Biochemist: The target is a DUF3077 domain-containing protein from Pseudomonadaceae: MTAPIKTAVCPIDTYDHLTQARQILHWVEAVNWAAQEAKKAGFEHRASSLVNLGQYLADDWANHFDCQAEQLANAHGLNK

The starting nanobody, numbered sequentially along its chain, is: QVQLVESGGGLVQAGGSLRLSCAASGIAFSFYILAWYRQDPGKQRALVARISGRGSTIYDDSVKGRFTISRDNAKNTVHLQMNSLKPEDTAVYYCNAGSIAIEANYWGQGTQVTVSS

Structure prediction before any mutation:
Amino acid sequence: MTAPIKTAVCPIDTYDHLTQARQILHWVEAVNWAAQEAKKAGFEHRASSLVNLGQYLADDWANHFDCQAEQLANAHGLNK
Amino acid sequence: QVQLVESGGGLVQAGGSLRLSCAASGIAFSFYILAWYRQDPGKQRALVARISGRGSTIYDDSVKGRFTISRDNAKNTVHLQMNSLKPEDTAVYYCNAGSIAIEANYWGQGTQVTVSS
């Protein structure tokens, strides 16, 4: 069962993707802010841990969105 | 169903090398952060090496320069090249595939690595 999808992008799916992306950016912003504050306050180990967390979150979610974008591009012939 | 299968463990002399492999069925590794953990008797699993879907790597300080994690998404495998092995590296090693975005976390059965003096 592999019929190609040639319909317009669903507004509900688009809204979900945008709100998900916004939420992740807020999380990364908060972690980065906390890491900077920890560094200013002299908590080197805590700051390093927060930087590592931010990198992990950003890397994982960026990969997730890359996979989602590839699926969408394939479905709509956008890879060329 | 999802299954991760480790291989390549065994007995080796200090200074030697081993290459651990982990093959997955039921999931595509490309969607996941992949890792190797070790477990000593009576202790919690500890991260040894991690490689993200975007290729970023992190190593425990005790293995930096000696171990290399790599992934082959086309073959759906992840590997740990273990060089300059020490008796302290003796442990059960576990393959892990996880993602916060997918809300998934899978483990292999573990493979024993034993390094003799």

Structural biologist: All structures and outcomes here are computed predictions, not measurements.

Biochemist: Round one makes Arg54Phe/Gly98Arg, in the binder's CDR2 and CDR3. What happens?

Structural biologist: It ranks lower than the start, which remains the baseline. A positive charge moves between loops, but neither design is placed reliably on the target, so contacts cannot explain the drop.

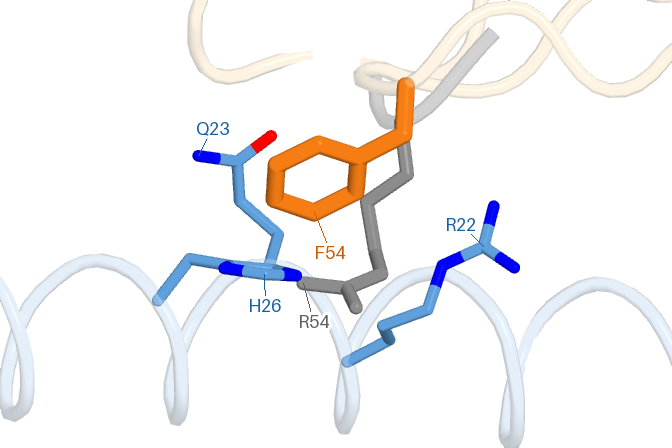
Arg54Phe near target Arg22, Gln23 and His26, with the old binder overlaid on the new pose (old side chain gray, new orange, target blue). These views use one predicted model apiece and draw its polar contacts as dashes; the text follows the consensus of the predictions, so the two can differ.

Biochemist: And Phe31Leu in CDR1, with Arg54Tyr?

Structural biologist: The ranking is about level, so the baseline stays. Removing one aromatic ring and adding another leaves the placement uncertain.

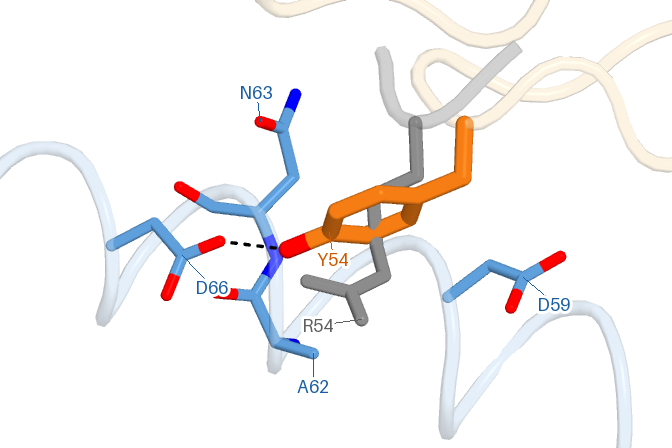
Arg54Tyr beside target Asp59, Ala62, Asn63 and Asp66.

Biochemist: What about Ile33Val/Arg50Gly/Ser56Gly/Ser99Lys?

Structural biologist: That ranks lower. The glycines could loosen CDR2, but there is no dependable structure to check that against.

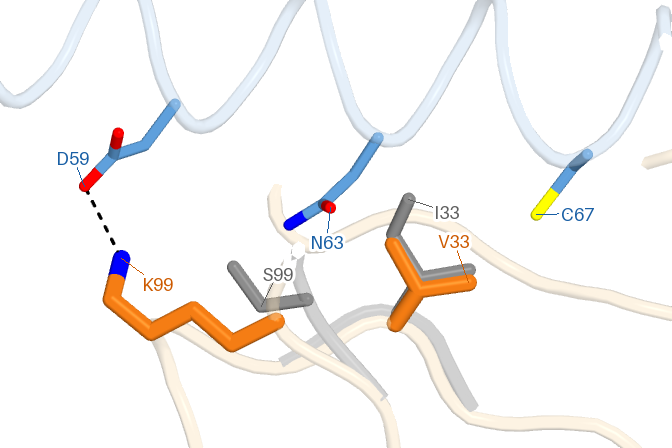
Ile33Val/Ser99Lys near target Asp59, Asn63 and Cys67, with the old binder overlaid on the new pose.

Biochemist: How does Phe31Leu/Arg50Pro/Ser52Lys/Ile100Pro do?

Structural biologist: Lower than the baseline. Prolines restrict the backbone and may distort the loops, though the docking is too uncertain to tell.

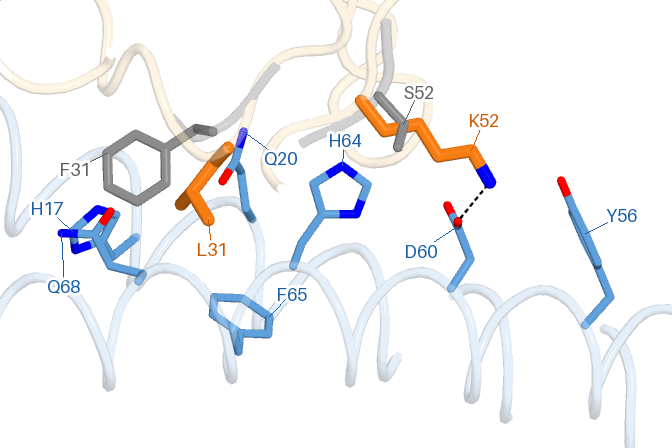
Phe31Leu/Ser52Lys near target His17, Tyr56, Asp60 and His64, with the old binder overlaid on the new pose.

Biochemist: Round five is Ser30Arg/Gly53Arg/Gly98Arg/Ile100Val.

Structural biologist: It also ranks lower. Adding positive charge to every loop yields no credible complex, and no contacts to interpret.

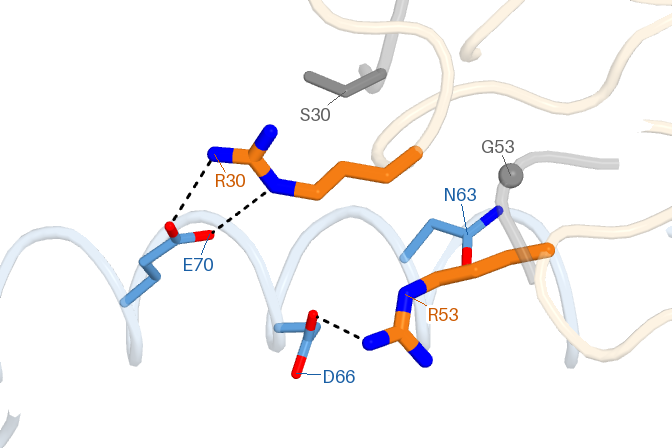
Gly53Arg/Ser30Arg beside target Asn63, Asp66 and Glu70.

Biochemist: And Ser30Arg/Gly98Asp?

Structural biologist: This ranks higher and becomes the baseline. A defined pose appears on a helical stretch of the target. In CDR1, Arg30 forms a salt bridge with target Glu70, lies against Cys67 and makes a backbone hydrogen bond with Asn63. In CDR3, Asp98 hydrogen-bonds to target Tyr56, whose hydroxyl is a natural partner for a carboxylate. Arg30 did not rescue the previous round, so Asp98 may matter, but neither edit is isolated.

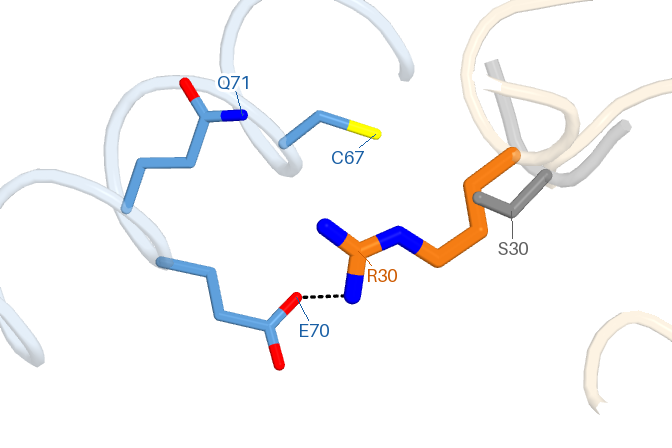
Ser30Arg beside target Cys67, Glu70 and Gln71.

Biochemist: On that baseline, what does Gly53Val/Ser56Gln do?

Structural biologist: It ranks far lower, and the pose becomes unreliable. In CDR2, Gly53 only grazes target Asn63, and Ser56 only grazes target Asp59. Such light contacts hardly explain the fall, although a branched, nonpolar valine may suit this polar spot poorly.

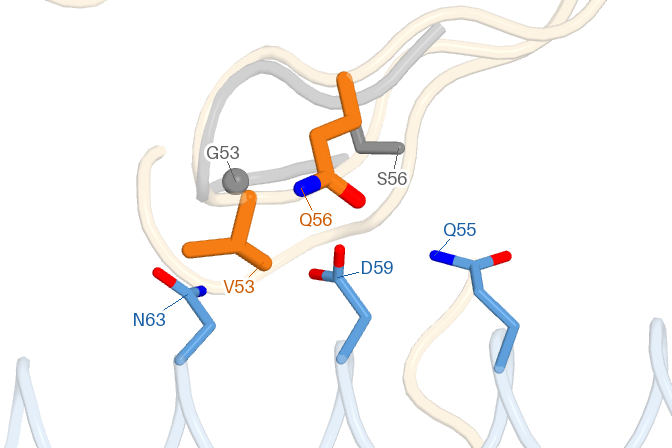
Gly53Val/Ser56Gln overlaid on the earlier pose, near target Gln55, Asp59 and Asn63.

Biochemist: Round eight tries Arg50Val/Asp98Ile.

Structural biologist: Much lower, with no trustworthy placement. Both original residues meet target Tyr56, Arg50 by resting against it and Asp98 through its hydrogen bond. Isoleucine's side chain cannot make that bond, a plausible cause.

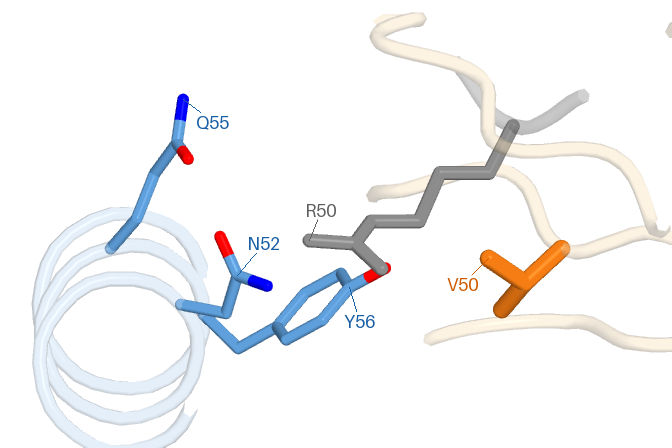
Arg50Val beside target Asn52, Gln55 and Tyr56.

Biochemist: What comes of Arg30Ile/Ala101Met?

Structural biologist: The design ranks far lower and loses its defined pose. Isoleucine cannot replace Arg30's salt bridge to target Glu70. In CDR3, Ala101 nestles against target Trp61 and His64 and makes a backbone hydrogen bond with Asp60, so methionine may be too long there.

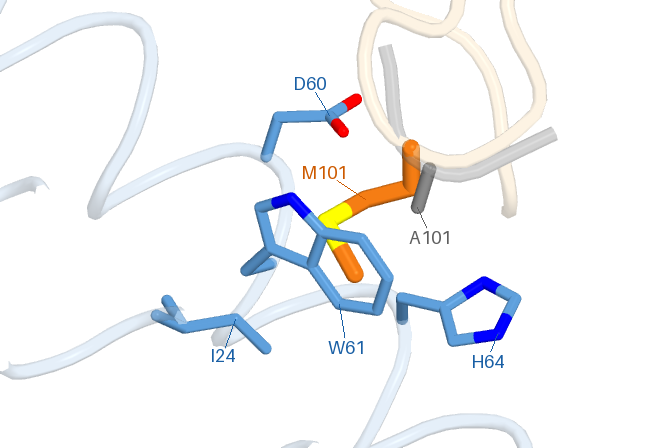
Ala101Met overlaid on the earlier pose, near target Ile24, Asp60, Trp61 and His64.

Biochemist: And Phe31Arg/Arg50Ile/Ser52Leu/Gly53Asn?

Structural biologist: That ranks far higher and is carried forward as the baseline. Where Gly53 only brushed target Asn63, Asn53 sits against it and hydrogen-bonds to both it and Asp59, with a backbone bond to Asp59 too. Leu52 trades serine's hydrogen bond to Asp59 for a broader fit against target Gln55, Tyr56 and Asp59. Ile50 keeps arginine's contact with Tyr56, while Arg31 keeps phenylalanine's contact with target Cys67 but gives up His64.

Unedited binder residues adjust as well. Arg54 leaves target Ala62, Asn63 and its Asp66 salt bridge for a salt bridge and backbone hydrogen bond with Asp59, and Ile58 reaches target Asn52. Nonpolar packing around the tyrosine and polar pairing around Asp59 probably both help, but no single edit can be credited.

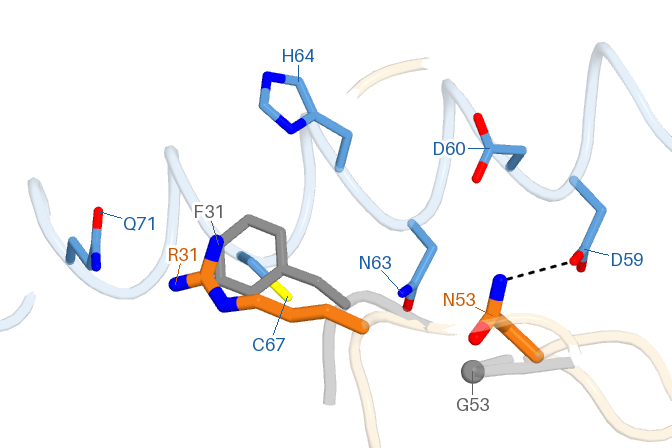
Phe31Arg/Gly53Asn beside target Asp59, Asn63, His64 and Cys67.

Biochemist: How does Ile33Leu/Asp98Gly/Ala101Pro/Ile102Tyr compare?

Structural biologist: It falls far lower, without a reliable pose. In the baseline, Ile33 rests on target Tyr56 and Asp60, while Ile102 just skims His64. Glycine removes Asp98's link to Tyr56, and proline lacks the amide hydrogen that Ala101 probably offers target Asp60. Either loss could matter.

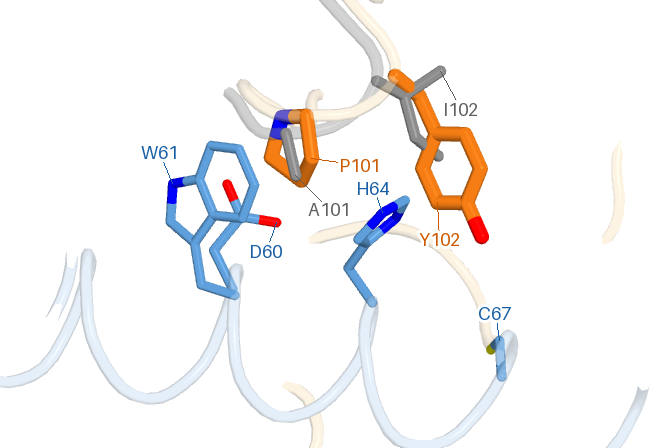
Ala101Pro/Ile102Tyr beside target Asp60, Trp61, His64 and Cys67.

Biochemist: Round twelve is Arg54Tyr/Asp98Ser/Ala101Leu/Ile102Leu.

Structural biologist: Far lower, and the docking turns uncertain. Tyrosine cannot keep Arg54's salt bridge to target Asp59. Arg54Tyr appeared in a level round earlier, but there was no settled interface to lose then. Ser98 may also fall short of target Tyr56, and Leu101 may crowd Trp61 and His64.

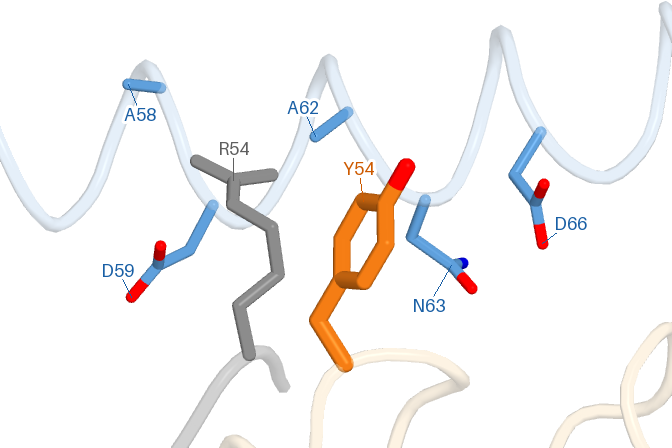
Arg54Tyr beside target Ala58, Asp59, Ala62, Asn63 and Asp66.

Biochemist: What about Asp98Ile/Ile100Tyr?

Structural biologist: This pair ranks much lower, with no clear placement. Asp98's hydrogen bond is removed again. Ile100 lies against target Tyr56 and makes a backbone bond with Asp60, an arrangement a bulky ring might disturb.

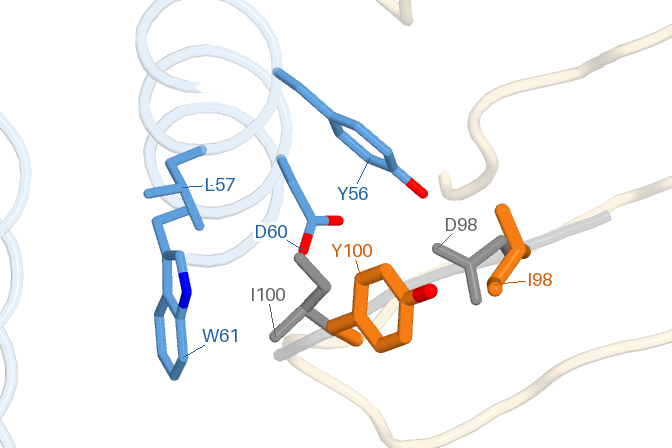
Asp98Ile/Ile100Tyr beside target Tyr56, Leu57, Asp60 and Trp61.

Biochemist: And Asn53His/Ala101His?

Structural biologist: It ranks far lower and has no dependable pose. Histidine can hydrogen-bond, but its ring may not reproduce Asn53's bridge between target Asp59 and Asn63. It also puts bulk where Ala101 meets target Trp61 and His64.

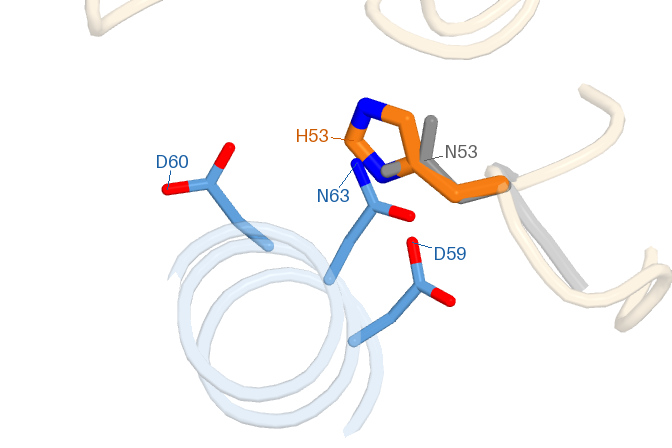
Asn53His beside target Asp59, Asp60 and Asn63.

Biochemist: How does Ile33Val/Arg54Asn/Ser99Gly/Ile100Met fare?

Structural biologist: Far lower, with the placement in doubt. Asparagine lacks Arg54's charge for target Asp59, and glycine lacks the hydroxyl with which Ser99 probably bonds to target Asp60. Both isoleucines touching Tyr56 change too, so the cause is unresolved.

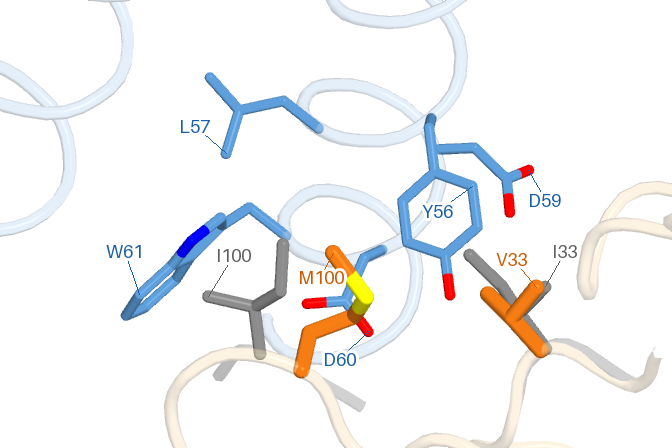
Ile33Val/Ile100Met overlaid on the earlier pose, near target Tyr56, Leu57, Asp60 and Trp61.

Biochemist: And Arg54Val/Ser99Arg?

Structural biologist: That ranks far lower, and no convincing pose emerges. Valine forfeits the salt bridge to target Asp59. Arg99 could in principle pair with target Asp60, but may be too long to replace serine's short hydrogen bond.

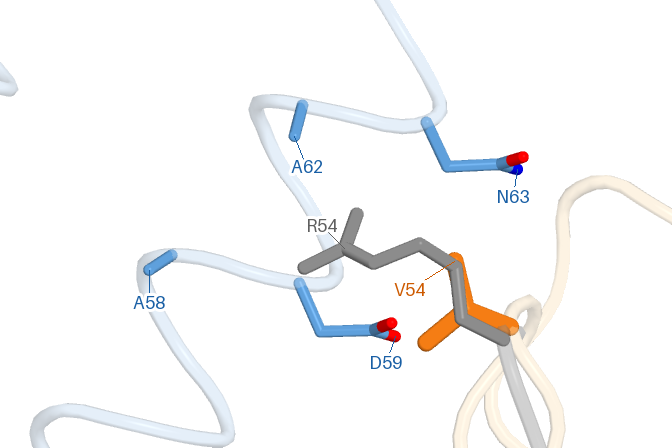
Arg54Val overlaid on the earlier pose, near target Ala58, Asp59, Ala62 and Asn63.

Biochemist: Which design comes out best?

Structural biologist: The round ten design, carrying Ser30Arg/Phe31Arg/Arg50Ile/Ser52Leu/Gly53Asn/Gly98Asp. It ranks far higher than the start, and its predicted interface is moderately confident. Its sequence is: QVQLVESGGGLVQAGGSLRLSCAASGIAFRRYILAWYRQDPGKQRALVAIILNRGSTIYDDSVKGRFTISRDNAKNTVHLQMNSLKPEDTAVYYCNADSIAIEANYWGQGTQVTVSS

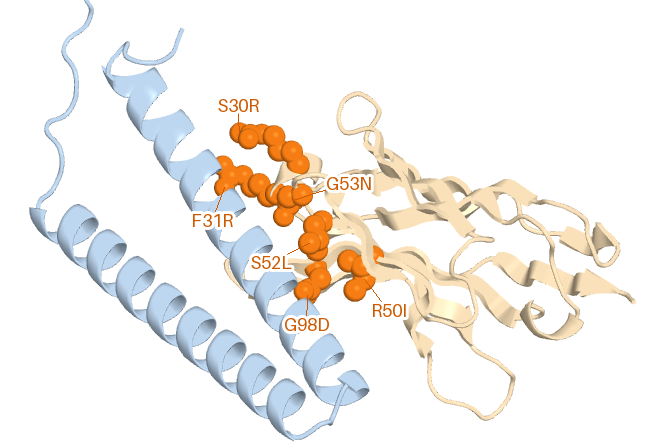
The whole final complex, with the target pale blue, the binder pale orange and side chains that differ from the start as orange spheres.

Biochemist: So what does this target want from a binder?

Structural biologist: The predictions favor surrounding target Tyr56 with aliphatic side chains, here Ile33, Ile50, Leu52 and Ile100, plus a hydrogen-bonding Asp98. They favor a partner for each acid along that face: Asn53 and Arg54 for target Asp59, Ser99 and the CDR3 backbone for Asp60, and Arg30 for Glu70. Asn53 also engages target Asn63, and a small Ala101 fits beside Trp61 and His64.

They disfavor replacing Asp98, putting bulk or proline at binder position 101, and removing the salt-bridging arginines. Those edits always came with others, so each warning is an inference, and whether any design really binds is unknown.